# Fitting a Minibinder to Ribonuclease VapC

The binding site on ribonuclease VapC from Actinomycetes poses a mixed chemical problem: aromatic and aliphatic side chains lie among acidic and basic ones. Covering nonpolar surface is generally favorable, but taking water away from a charge is costly unless another partner replaces it.

Here a 68-residue helical minibinder is varied against that surface. Each design is made from the best one so far, called the current lead, and compared with it. All structures and outcomes described are model predictions, not experimental results.

Target sequence: MIVVDANVLIAWWTPGDRHADLAAEILDTEDDLILHPVTLAETLVWPVREGREDEAVQDIVRLGIDRHVPLLDEPLDVARLRGTTKLRLPDAYVLATSIELNATLATFDPRLADAARERGVAVVGA

Starting binder sequence: SPEGEALVARVRELMDAGDRAGAEAAHQAFLDWYYGPLDSDDPALELTDNDFDLWYEISWAYKVFAAQ

Backbone model:
């Protein structure tokens, strides 16, 4: 089970990004890919601004990513992470999800990766 | 950051002109600037939320341009 950070999806679709190939390898897996609603919203902002959100949604659907699962105690878990780290709010949601599901976190952000490893979360990408 | 904004503007200028080789080179120049702090051991160097937003903005725009 792999929780996917937004920067993996953004790098995956970006020709010439140095992470594009590794992102494709992470996303081409037999493991379940988990995408949080906050992460999905983050990845759709610029497609929406340019009227191409249907294309972006179709690309994400083609990856076979499992749809969002609401977390029962998530707001408190996220608040605790924000209080003990300098993570951005979307990153705190991704990390909280990885902890709750006991899932591997896929990210290229070394700050998120370090925070995850300090909490016993396996990381791929960084 | 003003440097990141200037690099994004350069990519957009070359894409608007239809200069594919120029846009590719300018996109790589942005990526080199963006990834520089991530490659550094200097804790004073860090990307801001604005820098991430610029990376995301230009990544999507360039993806669309490159596919045309």
């Amino acid at each position: 089970m792999i929780v996917v950070d937004a920067n993996v999806l953004i790098a995956w679709w970006t020709p010439g990004d140095r992470h594009a190939d590794l992102a494709a390898e992470i996303l081409d897996t037999e493991d379940d890919l988990i995408l949080h609603p906050v992460t999905l919203a983050e990845t759709l902002v610029w497609p929406v601004r340019e009227g191409r959100e249907d294309e972006a949604v179709q690309d994400i659907v083609r990856l076979g990513i499992d749809r969002h699962v609401p977390l029962l105690d998530e707001p408190l878990d996220v608040a605790r992470l924000r209080g003990t780290t300098k993570l951005r709010l979307p990153d705190a949601y991704v990390l909280a999800t990885s902890i709750e599901l006991n899932a591997t976190l896929a990210t290229f952000d070394p700050r998120l990766a370090d925070a995850a490893r300090e909490r016993g979360v396996a990381v791929v990408g960084a | 950051s003003p440097e990141g904004e200037a690099l994004v503007a350069r990519v957009r200028e070359l894409m608007d002109a239809g200069d594919r080789a120029g846009a590719e080179a300018a996109h790589q120049a942005f990526l080199d600037w963006y990834y520089g702090p991530l490659d550094s051991d200097d804790p004073a160097l860090e990307l801001t939320d604005n820098d991430f937003d610029l990376w995301y903005e230009i990544s999507w725009a360039y993806k669309v341009f490159a596919a045309q």

## 1. R12Q/L38A

Problem: Binder Arg12, in helix 1, grazes target Trp46 and Glu50, while binder Leu38, in helix 2, rests against target Pro110. Does R12Q/L38A sacrifice predicted binding strength?

Solution: Yes, a great deal, and the starting design remains the current lead. The variant cannot be placed confidently on the target. Losing the leucine contact may matter, but the two mutations cannot be separated.

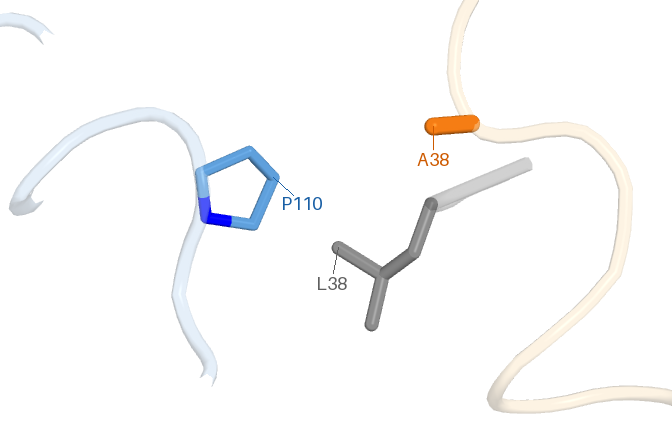
L38A near target Pro110, with the variant laid onto the earlier pose; the old side chain is gray, the new one orange and target residues blue. In every panel, a dashed line is a polar contact in that particular model; the description keeps to bonds found in a majority of the models.

## 2. A66G

Problem: Binder Ala66, in helix 3, just reaches target Pro15. Which direction does predicted binding move with A66G?

Solution: Downward, so alanine stays. No reliable bound structure emerges. Glycine makes a backbone more flexible and may fray this end of the helix.

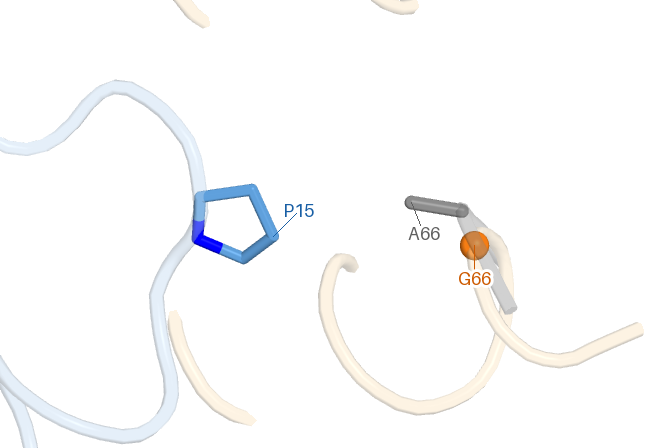
A66G beside target Pro15.

## 3. Y35N

Problem: Binder Tyr35, in helix 2, lies against target Asp17, Arg18 and His19, hydrogen bonding to the aspartate and histidine. Might the Y35N variant be expected to bind more poorly?

Solution: Yes, much poorer binding is expected, and tyrosine stays. The variant's placement is uncertain, but asparagine is probably too short to replace both the ring's surface and its hydroxyl.

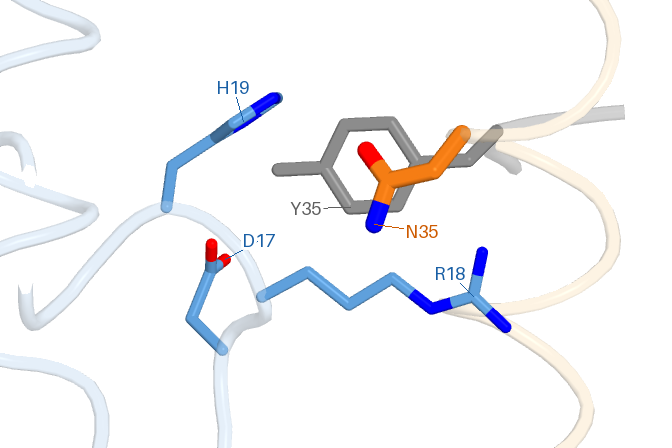
Y35N with target Asp17, Arg18 and His19.

## 4. Y35W/W60H

Problem: Binder Tyr35 covers target Asp17 through His19. Binder Trp60, in helix 3, nestles among target Trp13, Trp46, Pro47, Glu50, Arg52 and Ala56, hydrogen bonding to the glutamate. Does Y35W/W60H give better predicted affinity than the current lead has?

Solution: No, poorer affinity is predicted, and neither mutation is kept. The new contacts cannot be read reliably. Tryptophan lacks tyrosine's hydroxyl, and histidine fills less space than tryptophan, so either change could contribute.

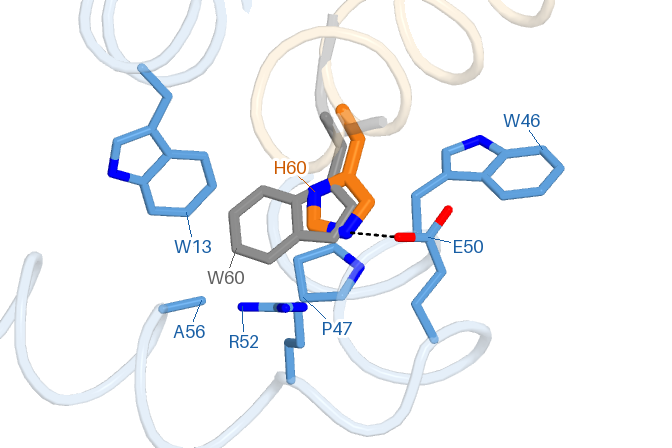
W60H among target Trp13, Trp46, Pro47, Glu50, Arg52 and Ala56.

## 5. S59D

Problem: Binder Ser59, in helix 3, sits against target Thr14. With S59D, is the binder predicted to become less sticky toward the target?

Solution: Yes, far less sticky in the model, so the mutation is dropped. No dependable pose is available, though the added negative charge could plausibly repel target Asp17.

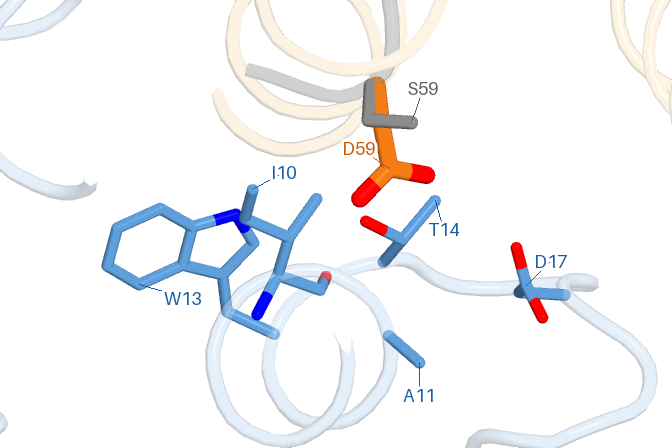
S59D, laid onto the earlier pose, near target Ile10, Thr14 and Asp17.

## 6. H27V

Problem: Binder His27, in helix 2, brushes target Thr14 and Pro15. Does H27V sacrifice modelled binding strength?

Solution: Yes, predicted strength falls, and histidine stays. The bound arrangement is unresolved, and such light contacts explain little. Valine, which branches close to the backbone, may suit the helix poorly.

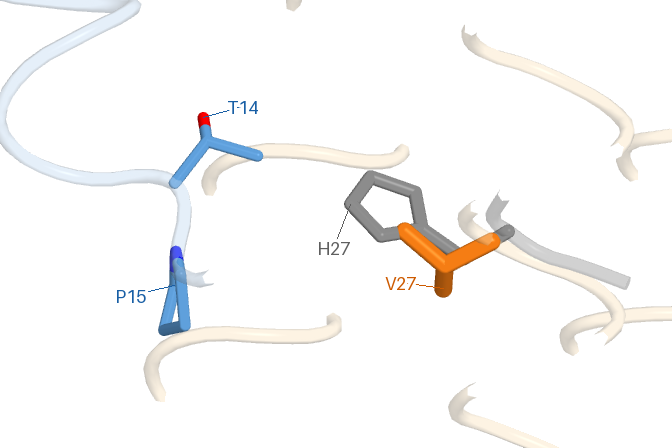
H27V beside target Thr14 and Pro15.

## 7. A61Y

Problem: Binder Ala61, in helix 3, makes only glancing contact with target Glu50. Which way does computed binding move with A61Y?

Solution: Sharply downward, leaving the current lead in place. The model settles on no trustworthy complex. A large ring in place of a methyl group may crowd its neighbors.

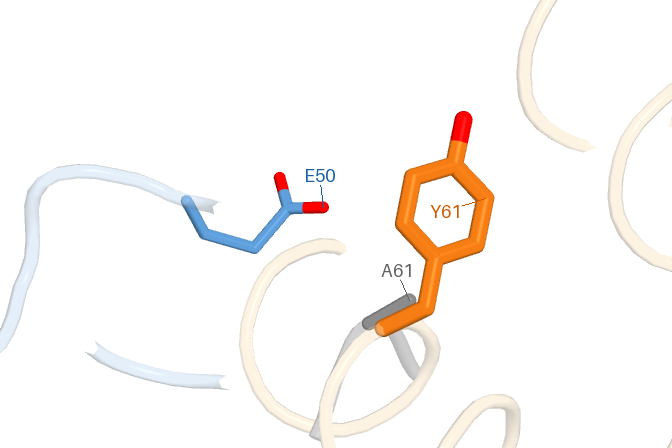
A61Y near target Glu50.

## 8. S59Q/K63F

Problem: In helix 3, binder Ser59 touches target Thr14, while binder Lys63 leans on target Trp13 and forms a salt bridge with target Asp59. Might S59Q/K63F be expected to bind more poorly?

Solution: Yes, far poorer binding is expected, and the pair is set aside. Its position on the target is uncertain. Phenylalanine cannot form the salt bridge, but this design alone cannot assign the loss to either mutation.

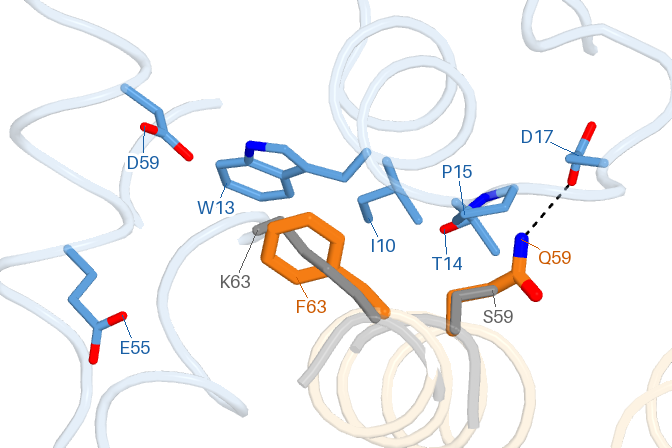
S59Q/K63F with target Trp13, Thr14, Asp17 and Asp59.

## 9. L31M

Problem: Binder Leu31, in helix 2, rests on target Asp17. Does L31M give better predicted affinity than the current lead has?

Solution: No, predicted affinity is about equal, so leucine stays. Methionine only skims target Thr14 and Asp17, suggesting that close packing here is not critical.

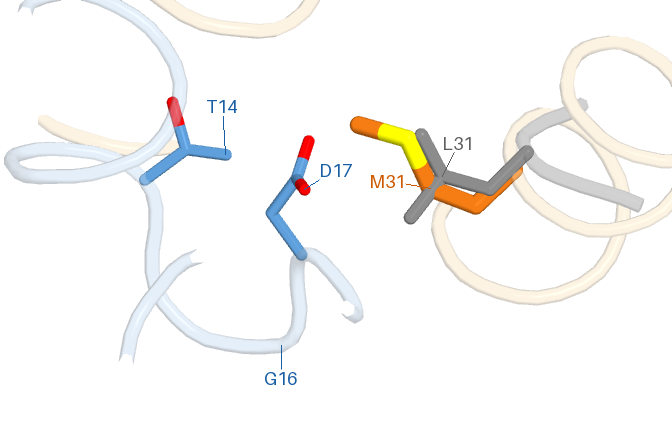
L31M near target Thr14, Gly16 and Asp17.

## 10. Y56K

Problem: Binder Tyr56, in helix 3, presses against target Ile10, Glu42, Thr43 and Trp46, and hydrogen bonds to the target backbone from Glu42 through Val45. With Y56K, does the modelled binder become less sticky?

Solution: No, it is predicted to be far stickier and becomes the current lead. Lysine touches target Ile10 and Glu42 and forms a salt bridge with the latter, although it also approaches the positive charge of target Arg88. The gain may come largely from replacing a bulky ring in a crowded, charged spot with a side chain comfortable in water.

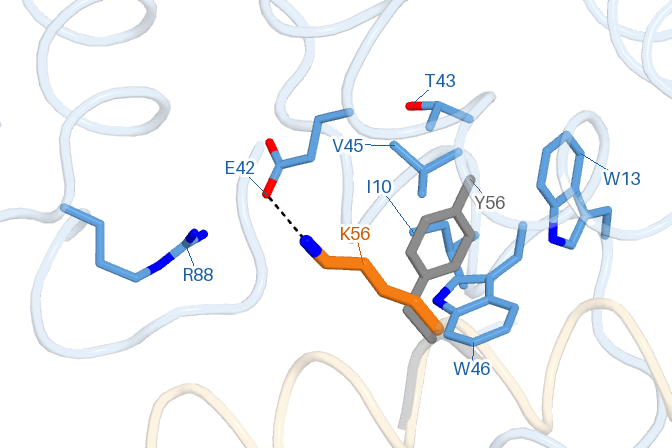
Y56K among target Ile10, Glu42, Thr43, Trp46 and Arg88.

## 11. D39I/E57R

Problem: Binder Asp39, in helix 2, forms a salt bridge with target Arg18, and binder Glu57, in helix 3, lies against target Trp46. Does D39I/E57R sacrifice predicted binding strength?

Solution: No, predicted strength is preserved, though the current lead stands. Isoleucine contacts target Arg18 and arginine contacts target Trp46, while binder Lys56 loses its packing against target Glu42. The aspartate's salt bridge seems dispensable, unless the two mutations offset each other.

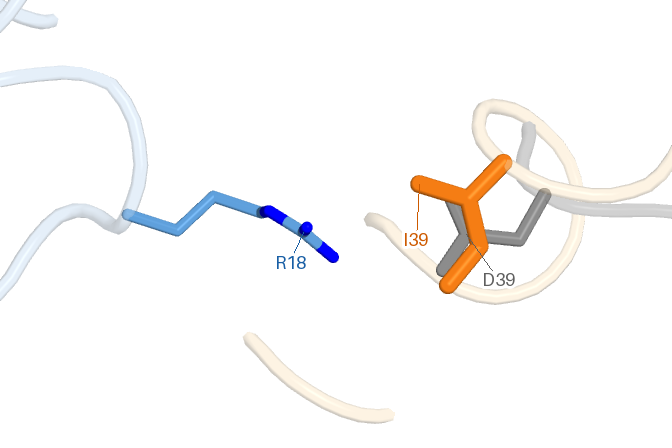
D39I beside target Arg18.

## 12. E46G/K56I

Problem: Binder Glu46, in a loop, pairs with target Arg111. Binder Lys56 touches target Ile10 and pairs with target Glu42, close to target Arg88. Which direction does predicted binding move with E46G/K56I?

Solution: Steeply downward, and neither mutation is kept. Glycine makes no lasting contact, isoleucine meets target Ile10 and Trp46, and a salt bridge from binder Arg12 to target Glu50 also disappears. A looser loop or a greasy side chain among charges could be responsible.

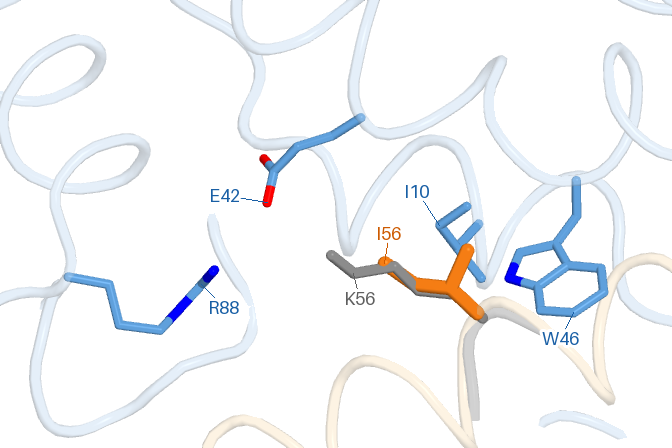
K56I with target Ile10, Glu42, Trp46 and Arg88.

## 13. E57D

Problem: Binder Glu57 lies against target Trp46. Might the E57D variant, one carbon shorter, be expected to bind more poorly?

Solution: Yes, poorer binding is expected, so glutamate stays. Aspartate still touches target Trp46 but holds its negative charge near target Glu50. Repulsion is a likely cause, perhaps alongside aspartate's weaker tendency to form helices.

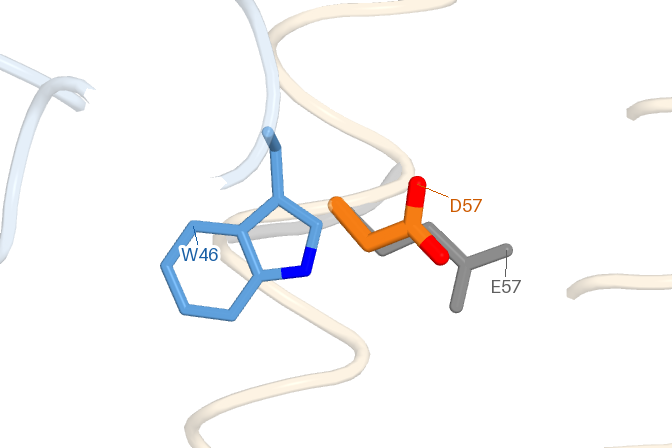
E57D against target Trp46.

## 14. D39W

Problem: Binder Asp39 pairs its charge with target Arg18. Does D39W give better computed affinity than the current lead has?

Solution: No, computed affinity is about equal, and the mutation is not kept. Tryptophan instead lies against target Phe108, Asp109 and Pro110. Meanwhile, binder Lys56 no longer packs against target Glu42 or sits near target Arg88. The gains and losses may roughly cancel.

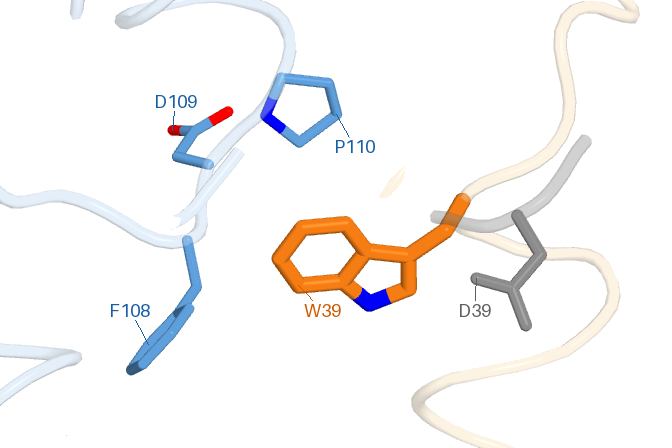
D39W near target Phe108, Asp109 and Pro110, with the old binder laid onto the new pose.

## 15. S59Q

Problem: Binder Ser59 contacts target Thr14. With S59Q alone, is the binder predicted to become less sticky?

Solution: No, it is modelled as stickier and becomes the current lead. Glutamine keeps that contact, reaches target Ile10 and hydrogen bonds to target Asp17. Elsewhere, binder Glu46 loses its salt bridge to target Arg111, and binder Asp49 and Trp55 lose their packing against target Arg88 and Ala11, respectively.

A long, neutral hydrogen bond donor probably suits this acidic neighbor better than short serine or negative aspartate does. The result also casts suspicion on K63F in design 8, although that binder still carries Tyr56.

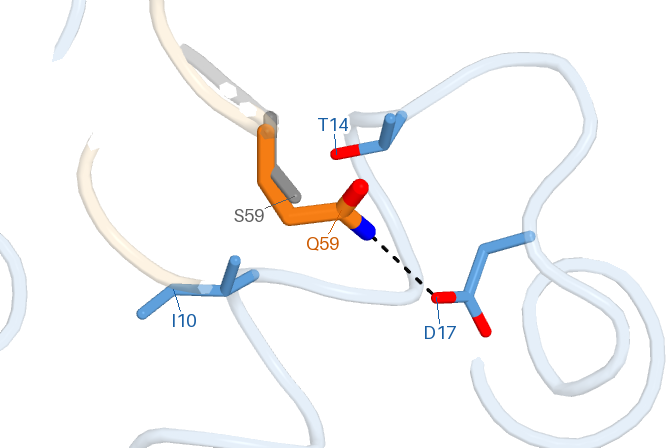
S59Q with target Ile10, Thr14 and Asp17.

## 16. W60Y

Problem: Binder Trp60 occupies the patch around target Trp13 and Trp46 and hydrogen bonds to target Glu50. Does W60Y sacrifice predicted binding strength?

Solution: No, predicted strength holds about level, and tryptophan stays. Tyrosine still contacts target Trp13, Trp46, Pro47, Glu50 and Arg52, but gives up target Ala56 and the hydrogen bond. Broad aromatic coverage seems to matter more than that bond.

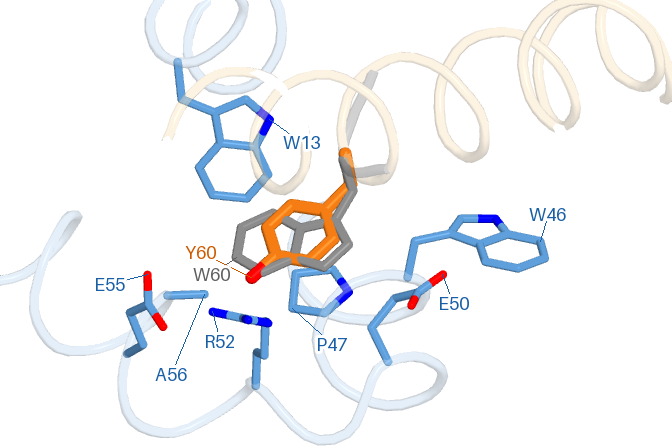
W60Y among target Trp13, Trp46, Pro47, Glu50 and Arg52.

## 17. P37R/D39E

Problem: In helix 2, binder Pro37 lightly touches target Arg111, and binder Asp39 forms its salt bridge with target Arg18. Which direction does modelled binding move with P37R/D39E?

Solution: Upward, and this design becomes the current lead. Glutamate keeps the salt bridge, while the new arginine finds no consistent target partner. Binder Leu38 and Ser40 gain backbone hydrogen bonds to target Arg111, and binder Ala66 settles against target Pro15. Removing proline may let the backbone adjust, or the longer glutamate may ease the spacing, but neither mutation is tested alone.

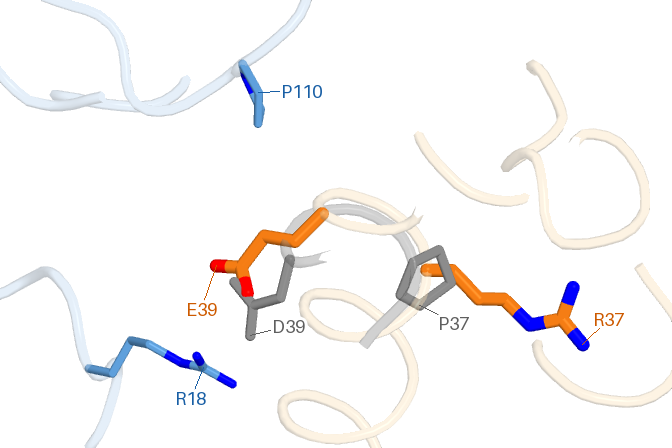
P37R/D39E with target Arg18 and Pro110.

## 18. K63L

Problem: Binder Lys63 lies along target Trp13 and pairs with target Asp59. Might the K63L variant be expected to bind more poorly?

Solution: Yes, much poorer binding is expected, so lysine stays. Leucine touches target Trp13 and Pro15, but the salt bridge is gone, as is the packing of binder Ala66 against target Pro15. Nonpolar contact apparently cannot replace the charge here, which is consistent with design 8.

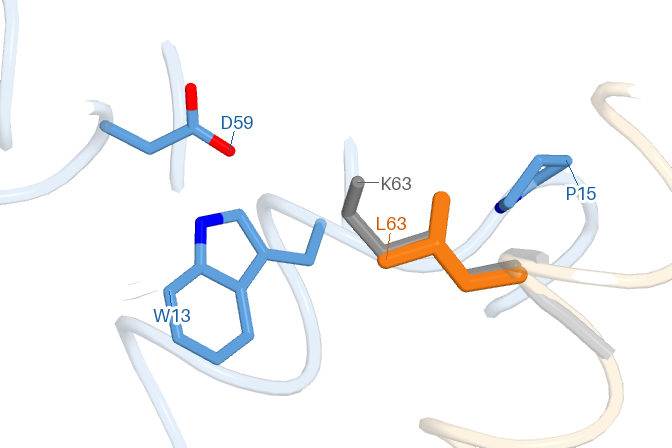
K63L near target Trp13, Pro15 and Asp59.

## 19. K56D

Problem: Binder Lys56 touches target Ile10 and forms a salt bridge with target Glu42, near target Arg88. Does the charge reversal K56D give better predicted affinity than the current lead has?

Solution: No, predicted affinity is about equal, and lysine stays. Aspartate loses the packing and the salt bridge, and sits near the like charge of target Glu42. These contacts do not explain the tolerance. The result suggests that Y56K owes more to removing tyrosine than to adding a positive charge.

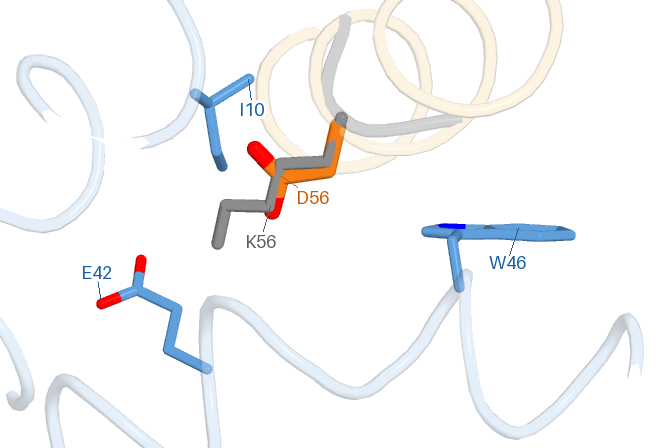
K56D with target Ile10, Glu42 and Trp46.

## The best design

Design 17 ranks best overall. It carries P37R/D39E/Y56K/S59Q relative to the start, is predicted to bind far better, and has a confidently modelled interface.

Final binder sequence: SPEGEALVARVRELMDAGDRAGAEAAHQAFLDWYYGRLESDDPALELTDNDFDLWKEIQWAYKVFAAQ

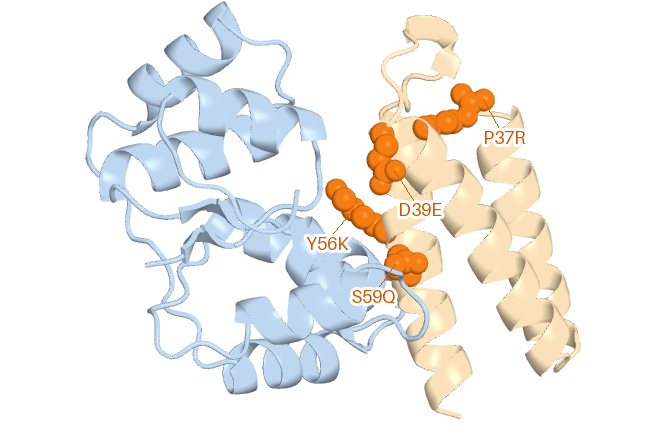
The whole final complex, with the target pale blue, the binder pale orange and side chains that differ from the start as orange spheres.

## What does this target want from a binder?

The predictions favor an interface centered on binder helix 3. Position 60 suits a large aromatic, tryptophan or tyrosine, against target Trp13 and Trp46. Position 63 favors lysine, which both lies along target Trp13 and pairs with target Asp59. Position 59 favors glutamine reaching target Asp17, and position 56 accepts a polar side chain of either charge. Binder Asp49 and Phe52 meet target Arg88, and binder Trp55 meets target Asn7 and Ile10, but no mutation tests their importance.

On binder helix 2, the predictions favor Tyr35 against target Asp17 through His19. The best design also places the backbone of binder Leu38 and Ser40 against target Arg111. Binder position 39 tolerates varied side chains, and position 31 takes leucine or methionine.

In the binder, the predictions disfavor tyrosine at 56 or 61, aspartate at 57 or 59, a nonpolar replacement for Lys63, asparagine at 35, valine at 27 and glycine at 66. They also argue against valuing all salt bridges equally: the one from binder position 63 appears important, while those from 39 and 56 appear replaceable.